Engineer: The target is a DUF433 domain-containing protein from Cyanophyceae: MTLQELQERVLQLPLQDRWQLVQQLLGSIQQETLEIGLPLNDEQAFPQIQYWTGTSGQANASIKGTGIRVQTIVIANTEWAWDVNKIAEEYDLSPAQVAEALRFYEAHKAEINDAISSGVALEAAAIHA

The starting nanobody, numbered sequentially: QVQLVESGGGLVQAGGSLRLSCAASGLTFSRRPTGWFRQAPGKEREFVAAILGKRFTRYADSVKGRFTISRDNSKNTQYLQMNSLKPEDTAVYYCAADPVDDDVYSDEDLYWGQGTQVTVSS

In silico complex, binder last:
């Protein structure tokens, strides 16, 4: 089960059940954060990625300083079968930036795939033209 | 304040040519996906062409071989050269660009121009 699938099911719960779940999660996070100093967000794991969750729950992510979306890189890799070096050359990125975007995708696969299928990026619109 | 401004539309006879321009301010076209869409009366907006990388372009099947997209990064302007125009190419043509910027979070799908009318007569 993906995080997005879990979130969708949780949002269907009655309000009091959702409130109870939030309180239990907050307690668990506080306990683990105090004990081992775990990263609280993706910023520590993906320092080159600017990201946020939109109002519909989809991930919006780009490589900082570039205007290149993570989904642009994902479509190039998956639909056009370009490797990291080809993508880096085409978009004037470093191979490290491209690799980090693909690692971000693996951690956020359902959310990025949903954004691609919604047709919000130019390259997504071009797949089916 | 992002602004995309199309120009170059007009009335042309079938078989003719037009060149559309889209000048951008508030964003830089270089390195980002940019393109053109069109919307005919009573139809959904449809993809026409895009520059998706330095040398990678895609075209809708209905315009392949007739339309050419290009970009001049020194002028921050993209172009759509439309040759062998047909009456079915009649539409409002929109410039589009990916909205993501290093300074600003955005929920917007794409930045859009206001459109330029292309009318192809028989």
């Amino acid at each position: 089960m993906t995080l997005q699938e879990l979130q969708e099911r949780v949002l269907q719960l009655p309000l009091q059940d959702r409130w109870q779940l939030v309180q239990q999660l907050l307690g668990s996070i506080q306990q683990e954060t105090l004990e081992i100093g775990l990263p609280l967000n993706d910023e520590q794991a993906f320092p080159q990625i600017q990201y946020w969750t939109g109002t519909s729950g989809q991930a919006n992510a780009s490589i900082k300083g570039t205007g290149i979306r993570v989904q642009t890189i994902v479509i190039a890799n998956t639909e056009w079968a370009w490797d990291v070096n080809k993508i880096a050359e085409e978009y004037d990125l470093s191979p490290a930036q491209v690799a980090e975007a693909l690692r971000f995708y693996e951690a956020h696969k359902a959310e990025i795939n949903d954004a691609i299928s919604s047709g919000v990026a130019l390259e997504a619109a071009a797949i089916h033209a | 304040q992002v602004q995309l401004v199309e120009s170059g539309g007009g009335l042309v006879q079938a078989g003719g040519s037009l060149r559309l321009s889209c000048a951008a301010s508030g964003l830089t076209f270089s390195r980002r996906p940019t393109g053109w869409f069109r919307q005919a009366p009573g139809k959904e907006r449809e993809f026409v062409a895009a520059i998706l990388g330095k040398r990678f372009t895609r075209y809708a099947d209905s315009v392949k071989g007739r339309f050419t997209i290009s970009r001049d990064n020194s002028k921050n302007t993209q172009y759509l050269q439309m040759n062998s125009l047909k009456p079915e190419d009649t539409a409002v043509y929109y410039c589009a660009a990916d909205p993501v910027d290093d300074d600003v979070y955005s929920d917007e799908d794409l930045y859009w121009g206001q459109g330029t009318q292309v009318t192809v007569s028989s």

Analyst: All structures and binding outcomes here are computed predictions, not measurements.

Engineer: What about binder Gly53 to Ser and Arg55 to Ser, in CDR2? Gly53 grazes target Glu90 and Tyr91; Arg55's backbone hydrogen-bonds to Glu90.

Analyst: This variant is predicted to bind more tightly and becomes the running best. Both serine side chains hydrogen-bond to target Glu90, and Ser53 nestles against target Trp82 and Tyr91. Small hydroxyls probably suit that carboxylate.

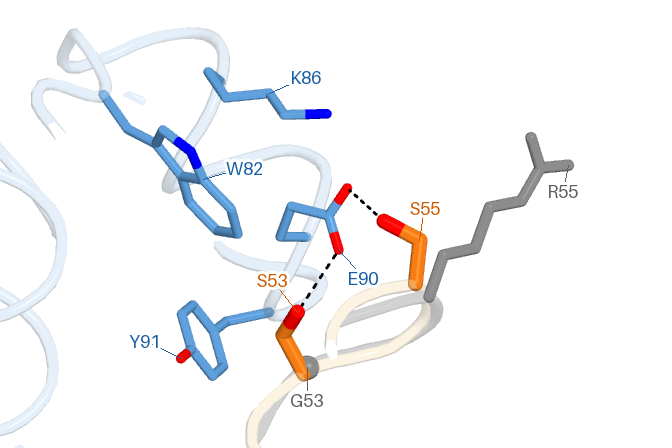
Gly53 to Ser and Arg55 to Ser near target Trp82, Glu90 and Tyr91, with old side chains gray, new ones orange and target residues blue. In every panel, a dashed line is a polar contact in that particular model; the text counts only contacts that most of the models share.

Engineer: Next, Thr34 to Ile and Asp109 to Gly? Thr34 brushes target Leu122; Asp109, in CDR3, contacts target Gly54 and Val120 and hydrogen-bonds to target Ser56.

Analyst: They are expected to hurt. Ile34 adds little and Gly109 keeps no stable contact, which may explain the loss.

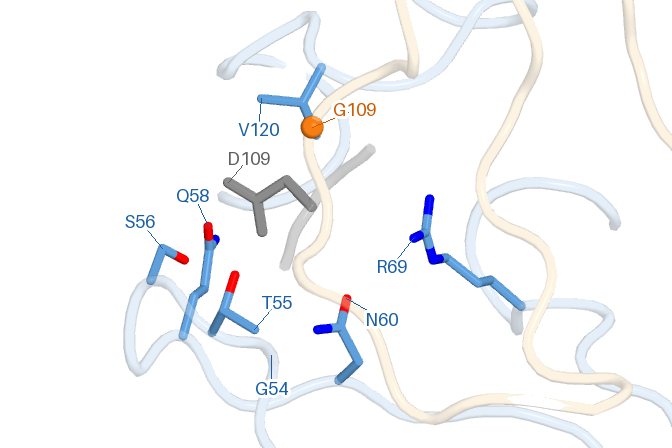
Asp109 to Gly near target Gly54, Ser56 and Val120.

Engineer: Gly35 to Glu, Ser55 to Tyr, Phe56 to Trp and Pro99 to Asn? On the target, Gly35 skims Leu122, Ser55 bonds to Glu90, Phe56 lies against Trp80 and Trp82, and Pro99 meets Arg69.

Analyst: Predicted binding is far weaker, with no reliable placement. A charge beside target Leu122 or crowding in CDR2 could be responsible.

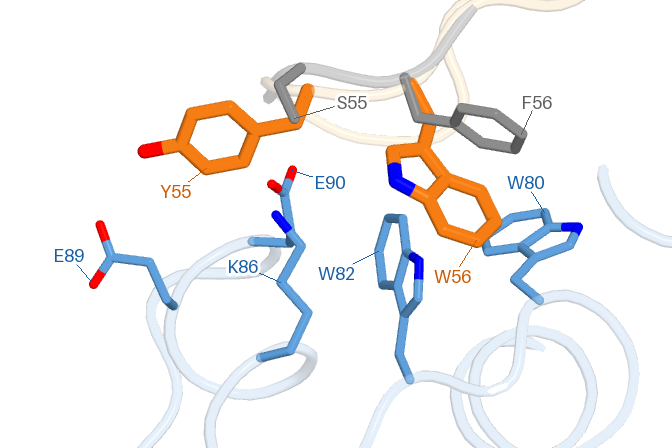
Phe56 to Trp and Ser55 to Tyr, overlaid on the earlier pose, near target Trp80, Trp82 and Glu90.

Engineer: Pro33 to Val, Ser53 to Pro, Ser106 to Leu and Asp107 to Phe? On the target, Pro33 touches Leu122, Ser53 bonds to Glu90, Ser106 grazes Thr53, and Asp107 pairs backbones with Thr55.

Analyst: These are expected to hurt badly, leaving the complex uncertain. Proline removes Ser53's hydroxyl, but any of the mutations might contribute.

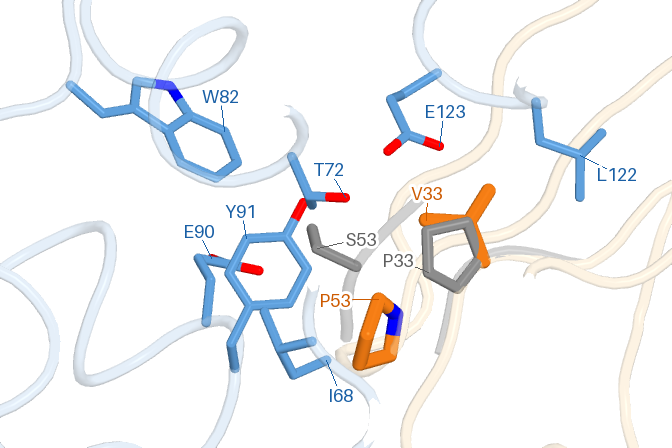
Ser53 to Pro and Pro33 to Val, overlaid on the earlier pose, near target Glu90 and Leu122.

Engineer: Phe56 to Val, Arg58 to Asn, Ser106 to Gly and Asp109 to Asn? On the target, they respectively touch the tryptophan pair, Ala126's backbone, Thr53 (lightly) and Ser56.

Analyst: The variant is predicted to bind much more weakly and finds no convincing arrangement. The shorter residues at 56 and 58 may not reach their partners.

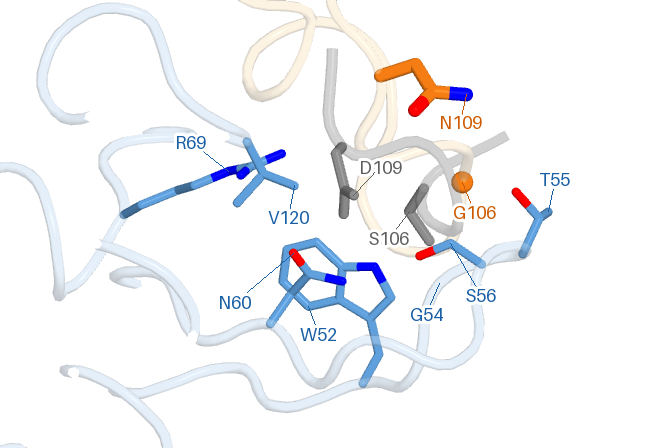
Asp109 to Asn and Ser106 to Gly near target Trp52, Ser56 and Val120.

Engineer: Arg32 to Met, Asp101 to Gln, Asp107 to Thr and Glu108 to Tyr? Both aspartates hydrogen-bond to the target, Asp101 to Gln50 and Gly65, Asp107 to Thr55; the others make only glancing contact.

Analyst: Weaker binding is predicted. Those hydrogen bonds vanish and the replacements at most skim the target, a likely cause.

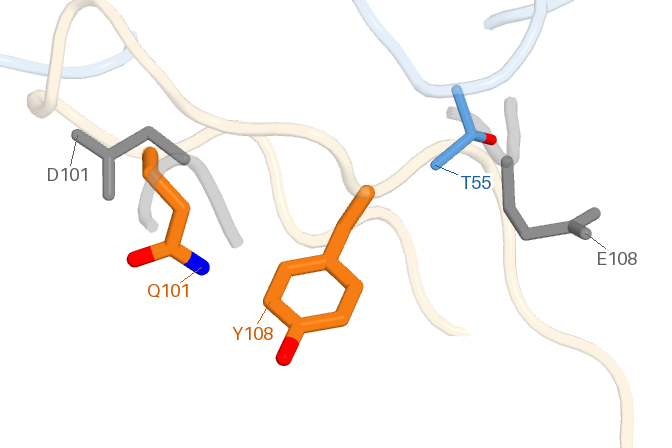
Asp101 to Gln and Glu108 to Tyr near target Thr55, with the old binder overlaid on the new pose.

Engineer: Leu52 to Arg and Ser106 to Met? Leu52 sits against target Trp80, Glu123 and Ala126, its backbone bonding to target Tyr91; Ser106 brushes target Thr53.

Analyst: They are expected to hurt greatly, and no dependable pose emerges. Arginine probably fits poorly in that largely hydrophobic spot, despite the glutamate.

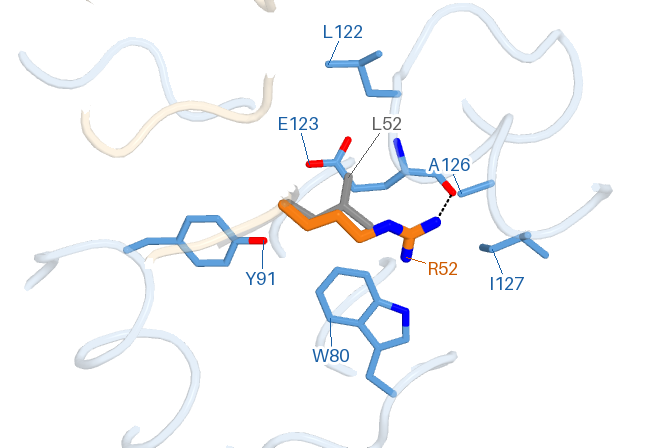
Leu52 to Arg near target Trp80, Glu123 and Ala126.

Engineer: Ser53 to Pro with Asp109 to Glu? They hydrogen-bond to target Glu90 and Ser56, respectively.

Analyst: Predicted binding falls sharply, with no trustworthy pose. Proline may distort CDR2, though glutamate's extra length could also matter.

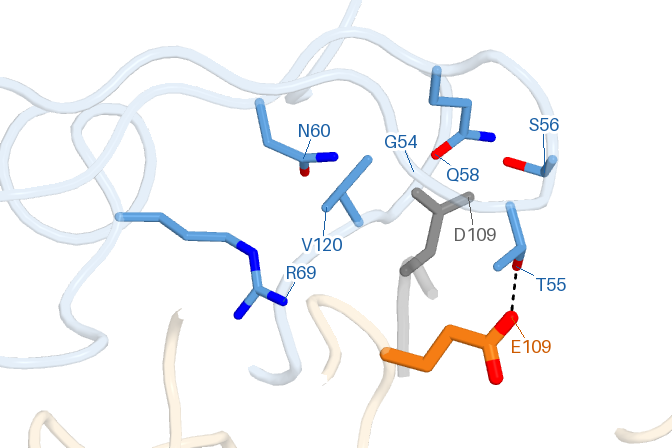
Asp109 to Glu near target Gly54, Ser56 and Val120.

Engineer: Arg31 to Phe, Arg32 to Gln, Gly35 to Ala and Asp109 to Thr? On the target, Arg31 contacts Thr66 and Asp92, Arg32 grazes Thr66 to Ile68, Gly35 skims Leu122, and Asp109 bonds to Ser56.

Analyst: Together they are expected to help, giving a new running best. On the target, Phe31 rests against Tyr91 and Asp92, Ala35 reaches Leu122, and Thr109 meets Gln58 and hydrogen-bonds to Arg69 through its backbone. Gln32 stays peripheral. Added nonpolar contact may outweigh binder Lys54's lost salt bridge to target Asp92.

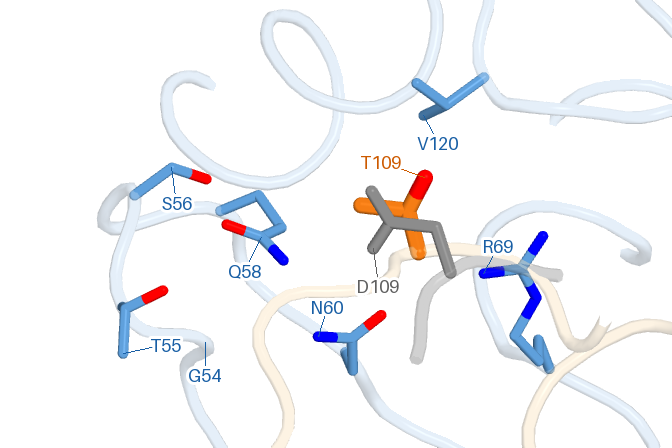
Asp109 to Thr near target Ser56, Gln58 and Arg69.

Engineer: Pro33 to Val and Ser55 to Gly? Pro33 now touches target Thr72 and Leu122; Ser55 bonds to target Glu90.

Analyst: Much weaker binding is predicted, without a credible pose. Both mutations could loosen their loops.

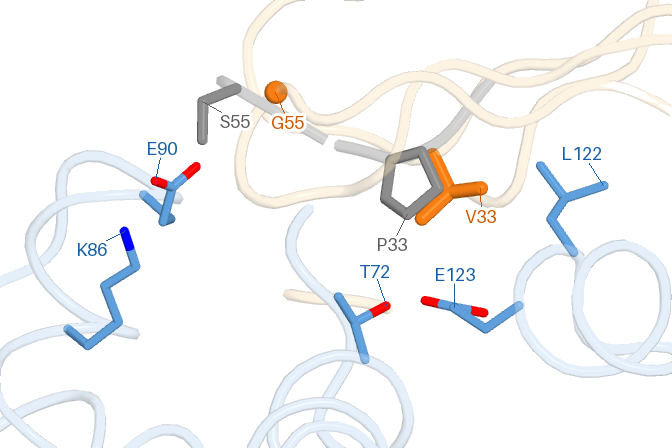
Pro33 to Val and Ser55 to Gly, overlaid on the earlier pose, near target Thr72, Glu90 and Leu122.

Engineer: Ser53 to Gly, Lys54 to Gln, Ser55 to Arg and Asp101 to Ile? The first three bond to target Glu90, Lys54 also to target Glu89; Asp101 touches target Gln50 and Trp52.

Analyst: These are expected to hurt severely. The serines' side-chain bonds and the link to target Glu89 disappear, and Ile101 disengages. Backbone bonds to Glu90 persist but apparently cannot compensate.

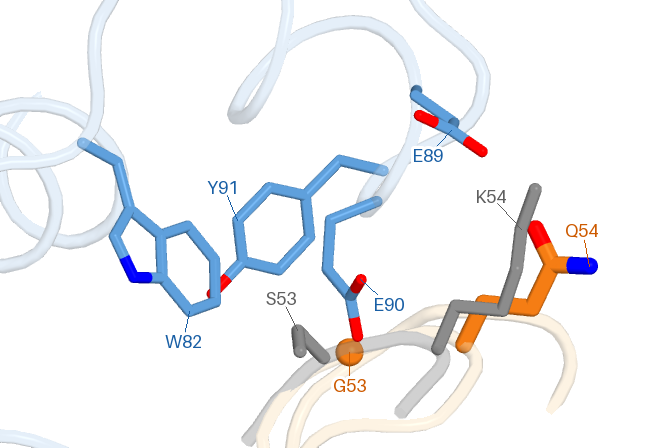
Lys54 to Gln and Ser53 to Gly near target Trp82, Glu89 and Glu90.

Engineer: Pro99 to Gly alone? Pro99 leans on target Trp52 and Arg69.

Analyst: It is predicted to bind more tightly and becomes the running best. Gly99 itself hardly contacts the target, but binder Val100 and Ser106 now engage target Trp52, and binder Tyr105 reaches target Gln50. Flexibility probably lets CDR3 resettle, although Thr109 loses its hydrogen bond.

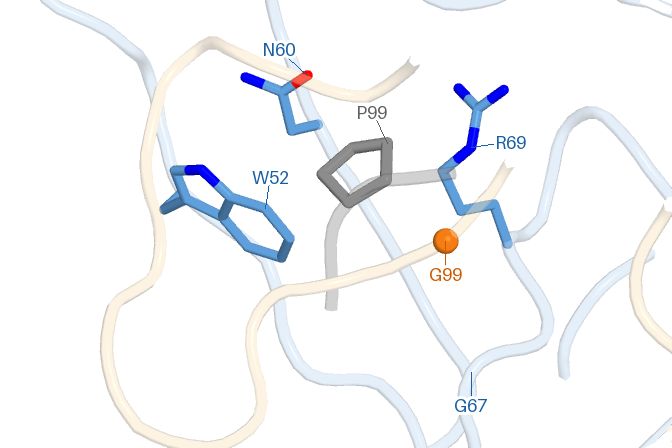
Pro99 to Gly near target Trp52, Gly67 and Arg69.

Engineer: Thr34 to Ser, Ser53 to Arg, Lys54 to Asp and Tyr105 to Phe? On the target, Thr34 brushes Leu122, Ser53 and Lys54 grip Glu90, and Tyr105 covers Gln50 and Trp52.

Analyst: The variant is predicted to bind far more weakly, with its placement unresolved. Asp54 may repel the target's glutamates, and Arg53 may be too bulky.

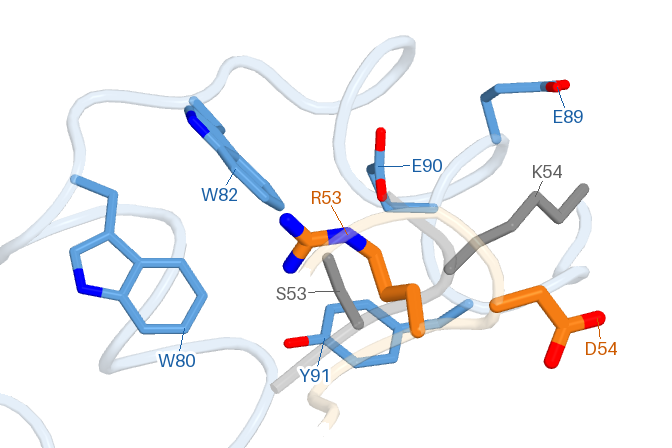
Ser53 to Arg and Lys54 to Asp, overlaid on the earlier pose, near target Trp82, Glu89 and Glu90.

Engineer: Phe56 to Tyr and Tyr105 to Val? Phe56 contacts target Trp80 and Trp82; Tyr105, target Gln50 and Trp52.

Analyst: Predicted binding is about the same, so the running best stays. Tyr56 keeps the aromatic contacts. Val105 lets go, but binder Val104 reaches target Gln50, perhaps compensating.

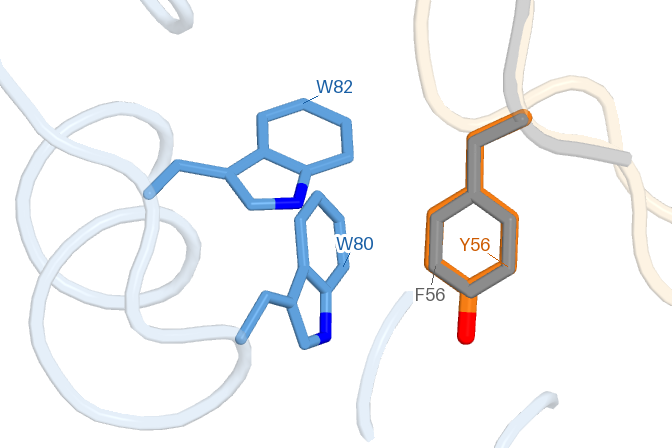
Phe56 to Tyr near target Trp80 and Trp82.

Engineer: Lys54 to Tyr and Phe56 to Leu? Lys54 bonds to target Glu89 and Glu90; Phe56 lies on the target's tryptophan pair.

Analyst: They are expected to hurt heavily, leaving no reliable pose. Losing the positive charge, the ring at 56, or both could explain it.

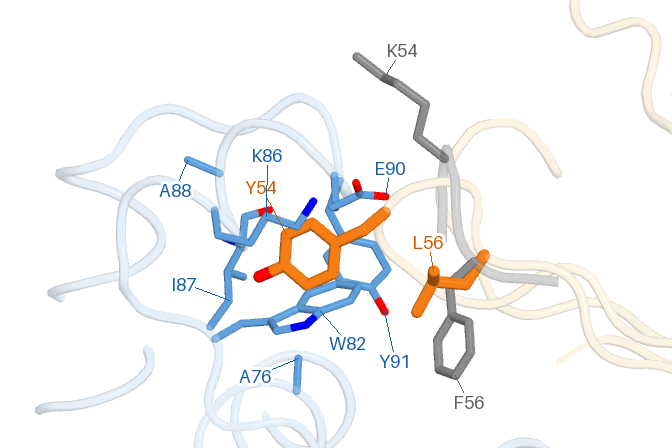
Lys54 to Tyr and Phe56 to Leu, overlaid on the earlier pose, near target Trp82, Glu90 and Tyr91.

Engineer: Ser55 to Gly and Tyr105 to Ser? Ser55 bonds to target Glu90; Tyr105 touches target Gln50 and Trp52.

Analyst: Binding is predicted to be far weaker, and the pose is uncertain. Since an earlier variant tolerates losing Tyr105, suspicion falls on Gly55, without proof.

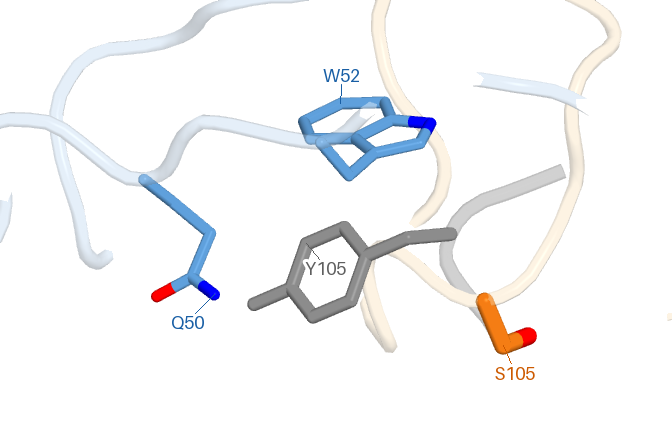
Tyr105 to Ser, overlaid on the earlier pose, near target Gln50 and Trp52.

Engineer: Ser55 to Arg alone? Its side chain and backbone both bond to target Glu90.

Analyst: It is expected to make little difference, and the running best stands. Arg55 forms salt bridges with target Glu89 and Glu90, plausibly replacing the hydroxyl's bond. This hints that the first variant's gain owes more to Ser53.

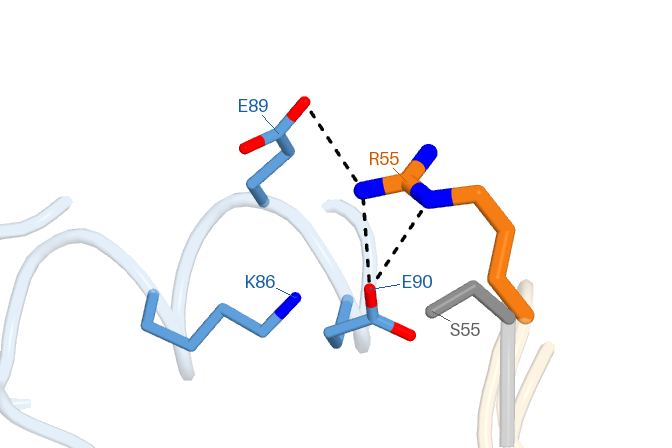
Ser55 to Arg near target Lys86, Glu89 and Glu90.

Engineer: Ser53 to Pro and Thr109 to Asp? Ser53 touches target Trp82, Glu90 and Tyr91; Thr109 meets target Arg69.

Analyst: Far weaker binding is predicted, with no convincing pose. Every Pro53 variant fares this way, implicating proline, although it never appears alone.

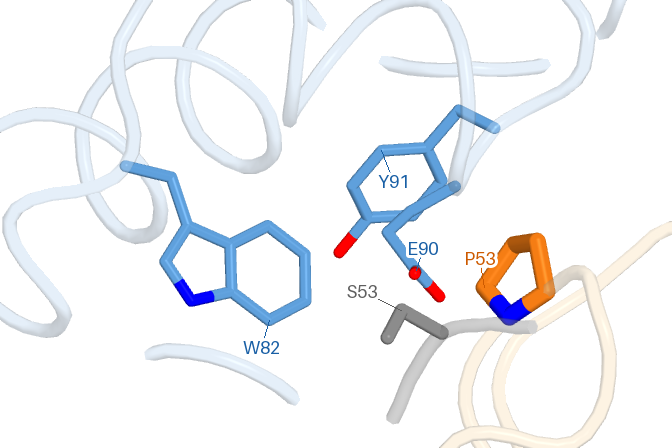
Ser53 to Pro near target Trp82, Glu90 and Tyr91.

Engineer: Which design is best overall?

Analyst: The Pro99 to Gly variant, which also carries Phe31, Gln32, Ala35, Ser53, Ser55 and Thr109. It is predicted to bind far more tightly than the start: QVQLVESGGGLVQAGGSLRLSCAASGLTFSFQPTAWFRQAPGKEREFVAAILSKSFTRYADSVKGRFTISRDNSKNTQYLQMNSLKPEDTAVYYCAADGVDDDVYSDETLYWGQGTQVTVSS

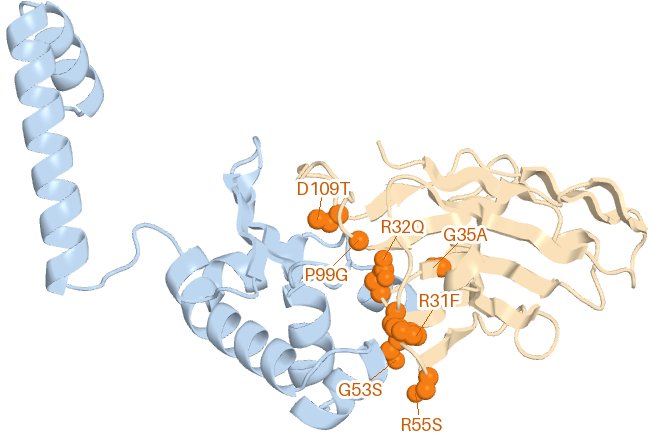
The final complex, target pale blue and binder pale orange, with changed side chains as orange spheres.

Engineer: What does this target want from a binder?

Analyst: The predictions favor a CDR2 wrapped around target Glu90: serine at 53, lysine at 54, and serine or arginine at 55. Binder Leu52 and phenylalanine or tyrosine at 56 meet target Trp80. Nonpolar binder residues Pro33, Ala35, Phe37, Phe47 and Leu110 cover the target helix around Leu122 and Ala126, while Phe31 lies against target Tyr91. Glycine at 99 appears to let CDR3 settle on target Trp52.

The predictions argue against proline at 53, glycine at 55, charges at 35 or 52, and replacing Pro33, Lys54 or the ring at 56, though all these warnings come from combined mutations.